Sequence changes in a minibinder against a HotDog ACOT-type domain

The target was a HotDog ACOT-type domain-containing protein from an Acidobacteriota bacterium: MANTGRDQRQMQESYVQMTQLVMPNDTNPYGTLSGGRLMHWIDIAGGISATRHSRQLVVTAAIDHIDFHAPIPEGYIVVLEALVTCSGRSSMEVKVDVAGEDPVTGKTSHTTTARLVYVAVENGVPVEVPDLIPTTPDEEATHERALYRRELRTEERGKAES

The starting design was a 63-residue minibinder: MKITIKTPNIMDLSEEEKEEFYEFISVVIEEAMEKGGDLYFSNGKPFTEEDVEKLRKLIREER

Computed backbone of the complex, before any changes:
Amino acid sequence: MANTGRDQRQMQESYVQMTQLVMPNDTNPYGTLSGGRLMHWIDIAGGISATRHSRQLVVTAAIDHIDFHAPIPEGYIVVLEALVTCSGRSSMEVKVDVAGEDPVTGKTSHTTTARLVYVAVENGVPVEVPDLIPTTPDEEATHERALYRRELRTEERGKAES
Amino acid sequence: MKITIKTPNIMDLSEEEKEEFYEFISVVIEEAMEKGGDLYFSNGKPFTEEDVEKLRKLIREER
Repeated sequence: MANTGRDQRQMQESYVQMTQLVMPNDTNPYGTLSGGRLMHWIDIAGGISATRHSRQLVVTAAIDHIDFHAPIPEGYIVVLEALVTCSGRSSMEVKVDVAGEDPVTGKTSHTTTARLVYVAVENGVPVEVPDLIPTTPDEEATHERALYRRELRTEERGKAES
Repeated sequence: MKITIKTPNIMDLSEEEKEEFYEFISVVIEEAMEKGGDLYFSNGKPFTEEDVEKLRKLIREER
């Protein structure tokens, strides 16, 4: 098979919105969304985003950084938004933003930002992904920041030599 | 609050092992969620069966 037709894909095609409700069994003893459950939801949302970009099976290669602002109480609505922000040959960096929504007032607030790296695989072997194409000014800014962060990580890994 | 967590190579974990890892570090995650803060992850060596057993024990003893 010579041509798959997957040489480019728009950033928006990787967009994921995932909505959850914090149920009693999702909470820690303090009555807020447990950290483990939130991490699982983040990983699911990010994986779907990476799948939409690559149209391949993906594996979580790394959790880079998670910035927490606030807990999310039981009974709150949780909105997770994921987007592939840059891609390498087989890798995709995904940003996941999490907001809590008060079900009574409808007020939302950003609670968490996470950055994860996924790798597209076929039979356990990394495979090439399409180039990422941002199409709006906000997407372009997001993409440029992600490229800069990736360049910094690549330089650090090359110098550290593990 | 900045906390760095050394993790196994995530690519080598099954879905069950990832859930066990998240449950193991959930106390740290929950403190960061409550107080605000950044968690940084750095790749470590892959988990072994021994590491998984240690994590399961710590989770049951801690919370």

The site combined a target helix, carrying Gly35, Met39, His40 and Asp43, with a target strand running from Val59 to Phe68. The binder laid its first helix against the target helix, while its strand paired with the target's Asp64 and Ile66 through backbone hydrogen bonds. A loop containing the binder's Ile10 and Met11 met the same target strand around Thr60.

All structures and outcomes here were computed, with each change's effect inferred from a predicted interface rather than measured. Each round started from the template, meaning the best design so far. Residues belong to the binder unless identified as the target's.

1. Per the model, binding after M33T moved downward relative to the template. Met33, near the end of the first helix, had rested against the target's Leu38 and Phe68. The variant could not be placed reliably, but threonine is probably too short and polar to cover that hydrophobic patch, and its branched side chain suits helices poorly.

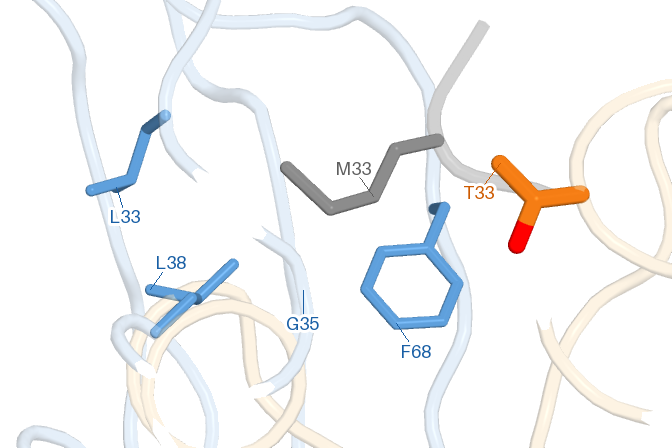
M33T overlaid on the template's pose, with the old side chain gray, the new one orange and the target's Leu33, Gly35, Leu38 and Phe68 blue. Here and below, any dashes link polar atoms that lie close in one sampled model; some don't hold up in repeat predictions, and the text doesn't count them.

2. E30V appeared to compromise predicted binding. Glu30, in the same helix, had touched the target's Asn28, Ser34 and Gly35 and hydrogen-bonded to that glycine's backbone. Valine's side chain cannot accept a hydrogen bond, a plausible cause of the drop, though there was no dependable structure to confirm it.

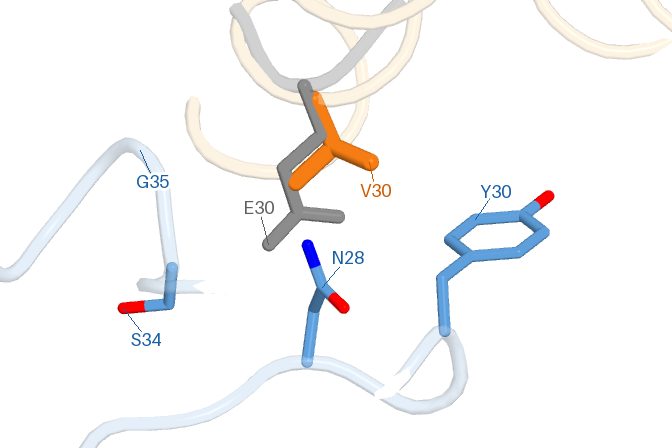
E30V beside the target's Asn28, Tyr30, Ser34 and Gly35.

3. Against the template, the I10L variant won on predicted affinity. Ile10, in the loop before the helix, had lain against the target's Thr60 and Ala62. Leucine kept both contacts and added the target's Ile63, suggesting that moving the branch one carbon outward let the same bulk fit the strand better. I10L was carried forward.

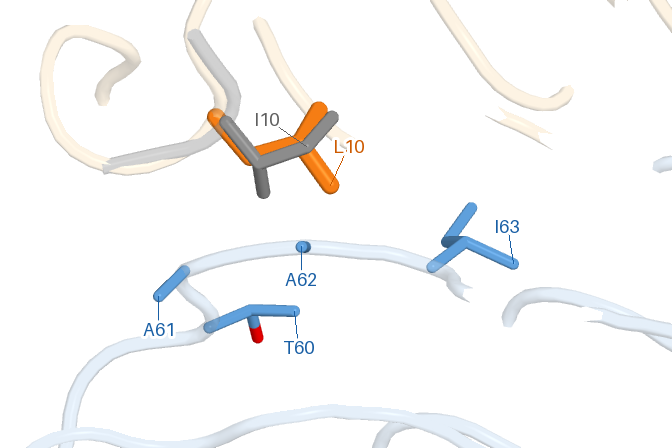
I10L with the target's Thr60, Ala61, Ala62 and Ile63.

4. The L39Y variant showed greatly reduced binding in the prediction. Leu39, on the binder's strand, had paired with the backbone of the target's Ile66 and leaned on the target's Phe68. No trustworthy pose emerged with tyrosine, whose larger, rigid ring may have crowded this spot and disturbed the strand pairing.

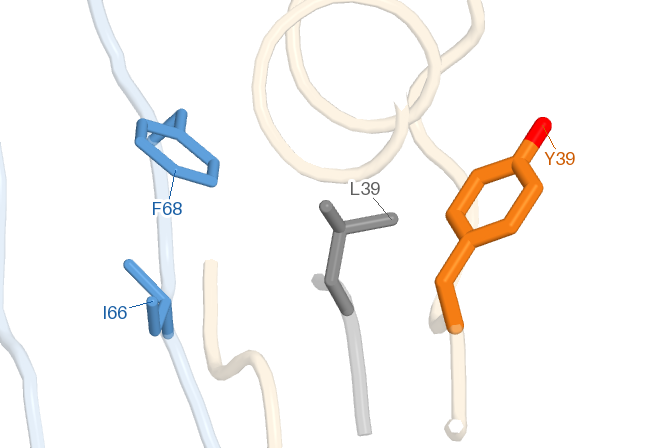
L39Y overlaid on the template's pose, near the target's Ile66 and Phe68.

5. Modelled binding after E19L+E30R+A32Y fell far below the template's. Along the first helix, Glu19 had hydrogen-bonded to the target's His40, Glu30 to the backbone of the target's Gly35, and Ala32 had touched the target's Phe68. The changes removed a polar partner, reversed a charge and enlarged a small side chain. With all three made together and the new contacts uncertain, none could be singled out.

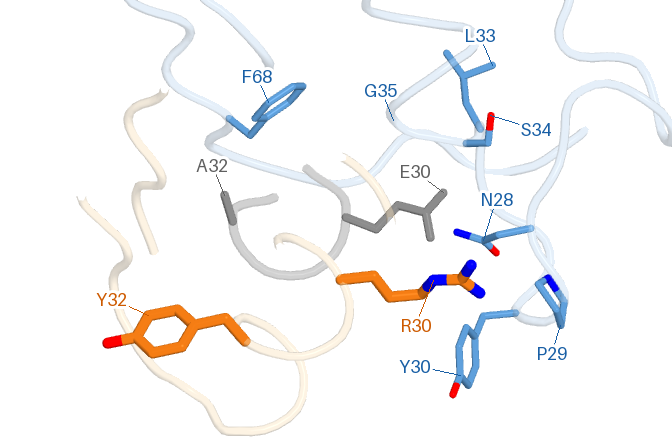
E30R and A32Y among the target's Asn28, Tyr30, Ser34, Gly35 and Phe68.

6. Y22K appeared to compromise computed binding severely. In the template, Tyr22 reached from mid-helix across the target's Gly36, Met39, His40, Asp43 and Ile63, hydrogen-bonding to the aspartate. Lysine might in principle pair with that acid, but the model found no convincing placement. A thin, charged chain was probably a poor substitute for the broad ring.

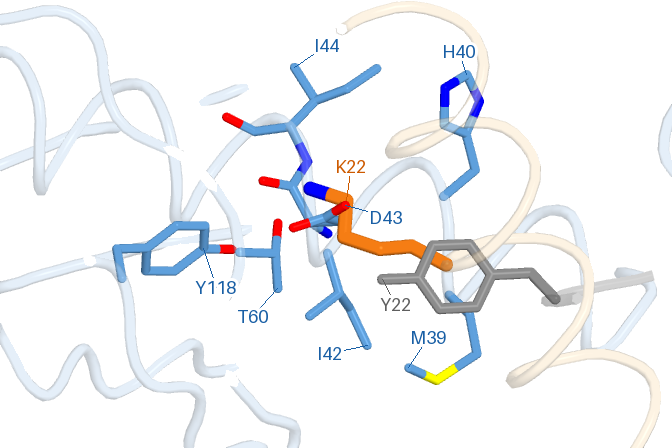
Y22K overlaid on the template's pose, with target residues including Met39, His40, Asp43 and Thr60.

7. The I29V variant roughly tied with the template on predicted affinity. Valine retained this helix position's contacts with the target's Gly35, Met39 and Phe68, so isoleucine's extra carbon seemed to matter little. Elsewhere, Asp38 lost a hydrogen bond to the target's His65. The template kept Ile29.

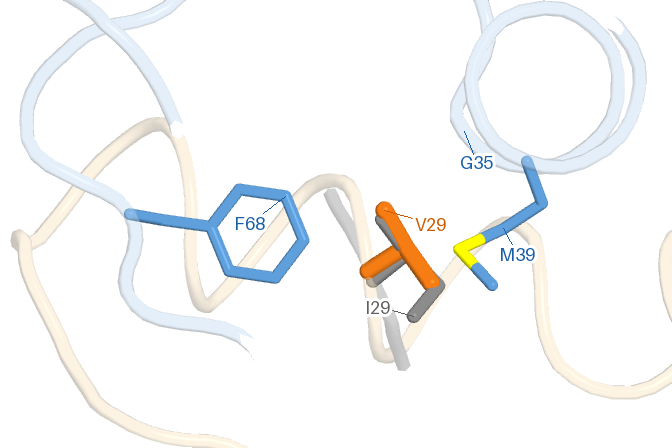
I29V against the target's Gly35, Met39 and Phe68.

8. The G37I variant showed improved binding in the model. Gly37, in the loop leading into the strand, had made a backbone hydrogen bond with the target's Phe68, whereas isoleucine only grazed that residue. The target's His65 gained a contact with Phe41 and lost its contacts with Asp38. These shifts did not clearly explain the gain, but G37I joined the template.

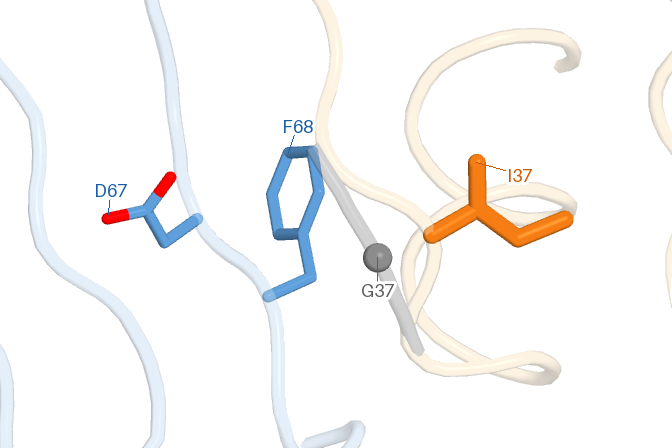
G37I next to the target's Asp67 and Phe68.

9. Per the model, binding after Y40H moved sharply downward. Both tyrosine and histidine at this strand position lay against the target's His65, so the contacts alone offered no explanation. Possibly the smaller, more polar ring made a poorer packing surface or supported the strand less well.

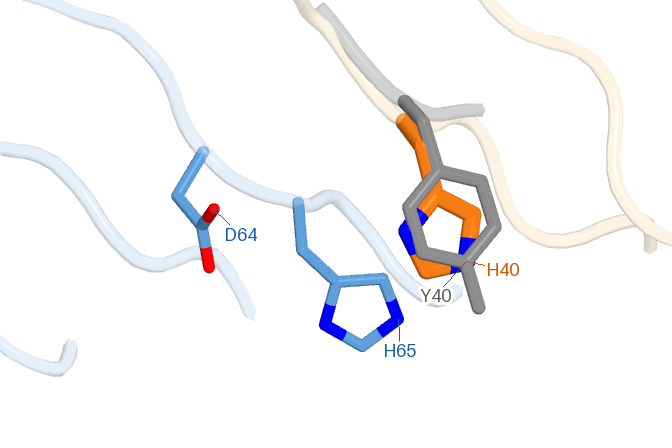
Y40H alongside the target's Asp64 and His65.

10. K18L appeared to weaken predicted binding greatly. Lys18, early in the first helix, had formed a salt bridge with the target's Asp43 and a hydrogen bond to the target's Thr60. The variant's position on the target was uncertain, but leucine can make neither interaction and would presumably leave both polar groups with a greasy neighbor.

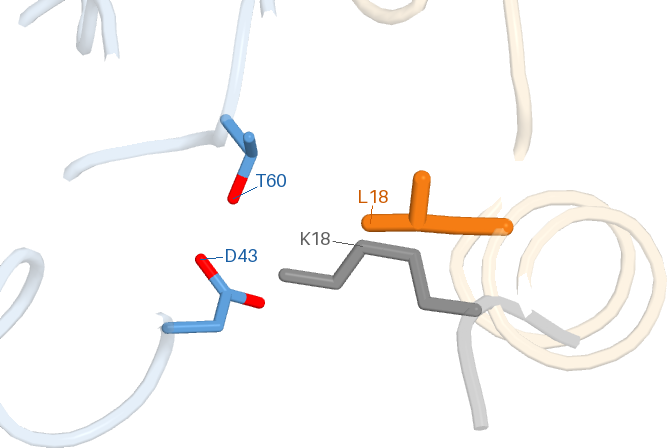
K18L with the target's Asp43 and Thr60.

11. Against the template, the S26E variant lost heavily on computed affinity. Ser26 had sat where the two helices came close, hydrogen-bonding to the backbone of the target's Gly35 and Gly36. The model could not settle on a complex with glutamate, which was probably too long for a gap that serine already bridged.

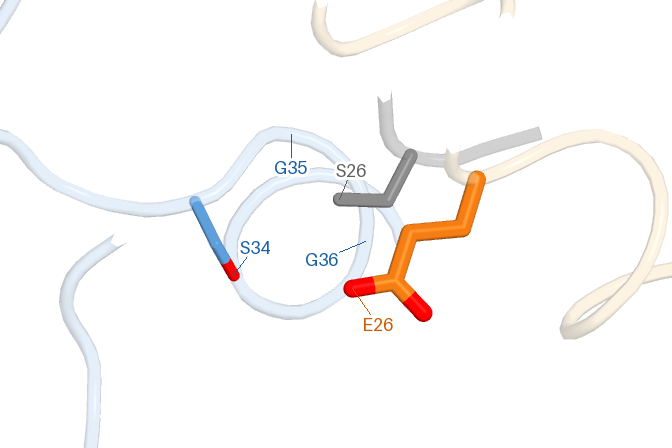
S26E by the target's Ser34, Gly35 and Gly36.

12. The D38S variant showed improved predicted binding. Asp38, at the start of the strand, had held a negative charge close to the target's Asp67. Serine stayed in contact and hydrogen-bonded to it, likely turning a repulsion into an attraction. Ile37 also gained a backbone hydrogen bond with the target's Phe68, while Tyr22 lost touch with the target's Ile63. D38S was kept.

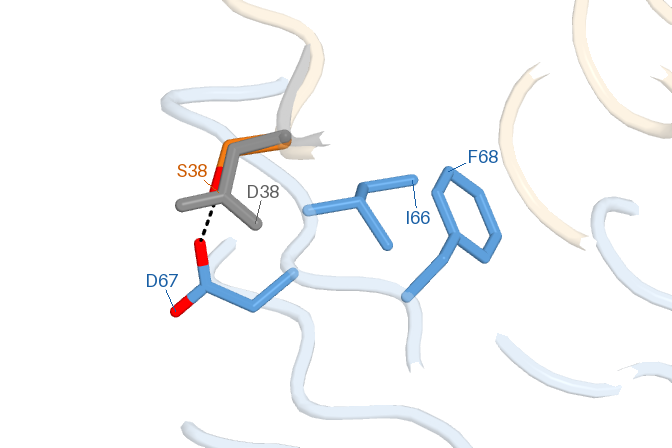
D38S opposite the target's Ile66, Asp67 and Phe68.

13. Modelled binding after F41D dropped steeply relative to the template. Phe41 had covered the target's Ile63, His65 and Ile66 while its backbone paired with the target's Asp64. No reliable arrangement was found with aspartate. It probably stripped the cover from a hydrophobic patch and brought a charge close to another acid, and it is also a poor strand former.

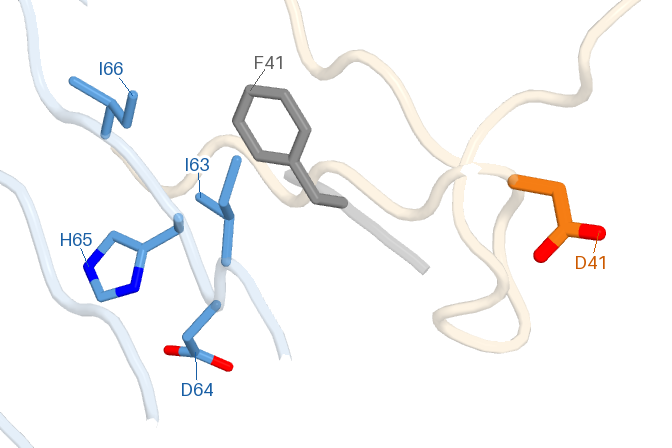
F41D overlaid on the template's pose, with the target's Ile63, Asp64, His65 and Ile66.

14. E30D appeared to boost predicted binding. Aspartate kept glutamate's hydrogen bonds to the target's Asn28 and Gly35 backbone, although it no longer packed against the target's Ser34 and Gly35. Ser26 also lost its hold on that glycine, but Glu31 and Glu34 now met the target's Tyr30, the former with a hydrogen bond. The shorter acid may have let this end of the helix settle toward the target loop. E30D entered the template.

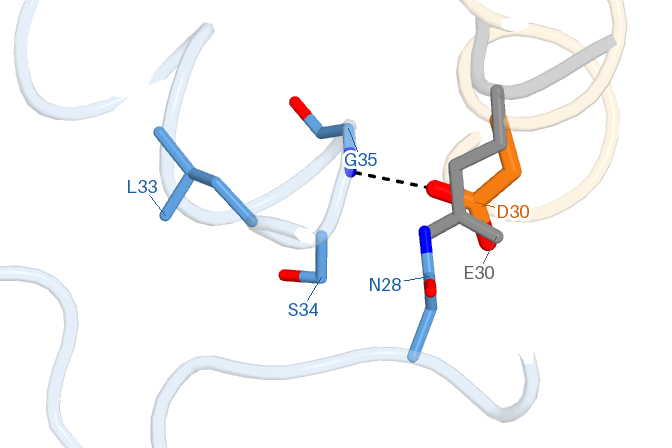
E30D near the target's Asn28, Leu33, Ser34 and Gly35.

15. The M11N+Y40F+F47I variant beat the template on modelled affinity. In the early loop, Asn11 kept methionine's contact with the target's Val59 and backbone bond with the target's Thr60, but gave up the target's Ala61 and Val119. Phe40 lay on the target's His65 as tyrosine had, and loop position 47 made no consistent target contact before or after. Tyr22 regained the target's Ile63, and Leu10 lost the target's Ala61. The contacts gave no clear reason for the gain, and no single change could be credited. All three were carried forward.

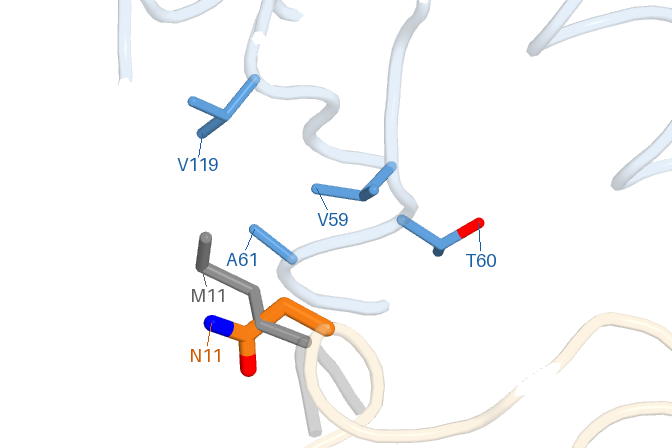
M11N with the target's Val59, Thr60, Ala61 and Val119.

16. The N11H+G36E+L39Y variant showed much weaker binding in the prediction. Asn11 and Leu39 had made backbone bonds with the target's Thr60 and Ile66, respectively, while loop residue Gly36 only brushed the target's Phe68 and His69. The new contacts could not be established. L39Y was a reasonable suspect, having done badly alone in round 4, but the other two changes may have contributed.

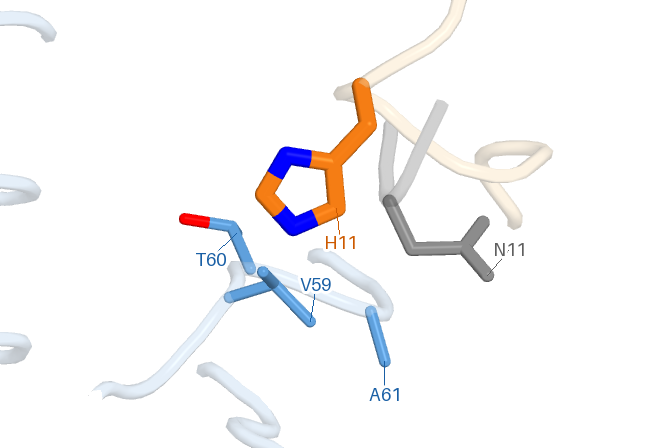
N11H overlaid on the template's pose, beside the target's Val59, Thr60 and Ala61.

17. Per the model, binding after M33W moved downward. Met33 had contacted the target's Leu38, Phe68 and Pro71. Tryptophan kept those, added the target's Leu33, Gly35, Ala70 and Ile72, and hydrogen-bonded to that alanine's backbone. However, Ile37 lost its backbone bond with the target's Phe68, suggesting that the large ring found room at the expense of the neighboring backbone pairing. Met33 stayed.

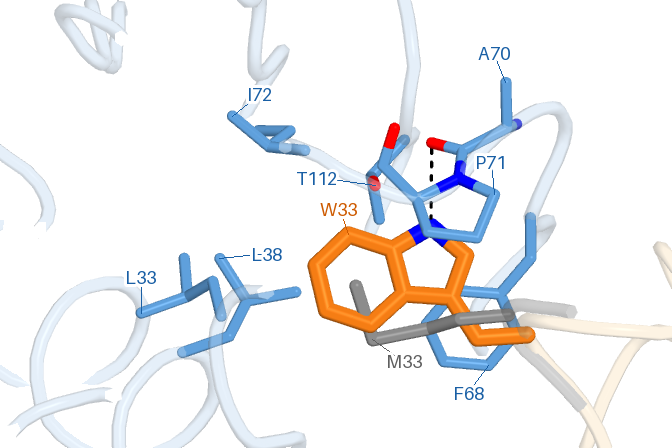
M33W among the target's Leu33, Leu38, Phe68, Ala70, Pro71 and Ile72.

The best design came from round 15 and carried I10L+M11N+E30D+G37I+D38S+Y40F+F47I. Its interface was modelled with confidence, and it was predicted to bind far better than the starting design.

Its sequence was: MKITIKTPNLNDLSEEEKEEFYEFISVVIDEAMEKGISLFFSNGKPITEEDVEKLRKLIREER

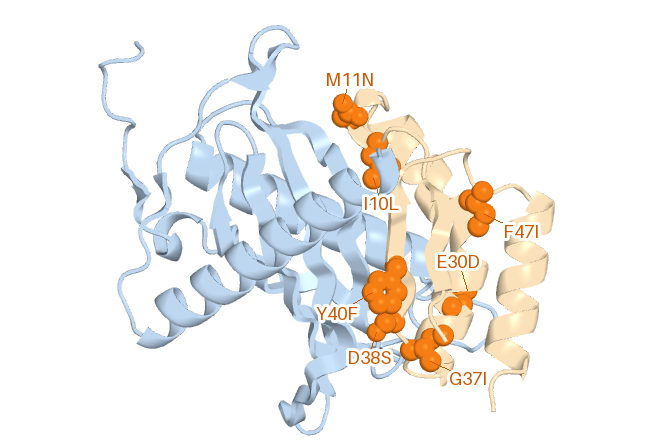
The final complex, with the target pale blue, the binder pale orange and the side chains that differ from the start as orange spheres.

Along the target helix, the predictions favored a closely matched row of binder side chains: lysine at 18 for the target's Asp43, a broad tyrosine ring at 22 over the target's Met39 and His40, and a small serine at 26 against the target backbone. Position 30 did best with a short acid reaching the target's Asn28 and Gly35. Around the target's Phe68, they favored moderate hydrophobic bulk, with isoleucine or valine at 29, methionine at 33 and leucine at 39.

Along the target strand, the favored design made backbone bonds through positions 11, 37, 39 and 41. The model preferred leucine at 10, isoleucine over glycine at 37, a neutral hydrogen-bonding group at 38, phenylalanine or tyrosine at 40, and phenylalanine at 41. It disfavored acids at 38 and 41 near the target's aspartates, histidine at 40, a long acid at 26, and replacing the polar groups at 18 or 30 with hydrocarbon. Bulky rings at 33 and 39 also lowered predicted binding, even when, as at 33, the ring touched more of the target.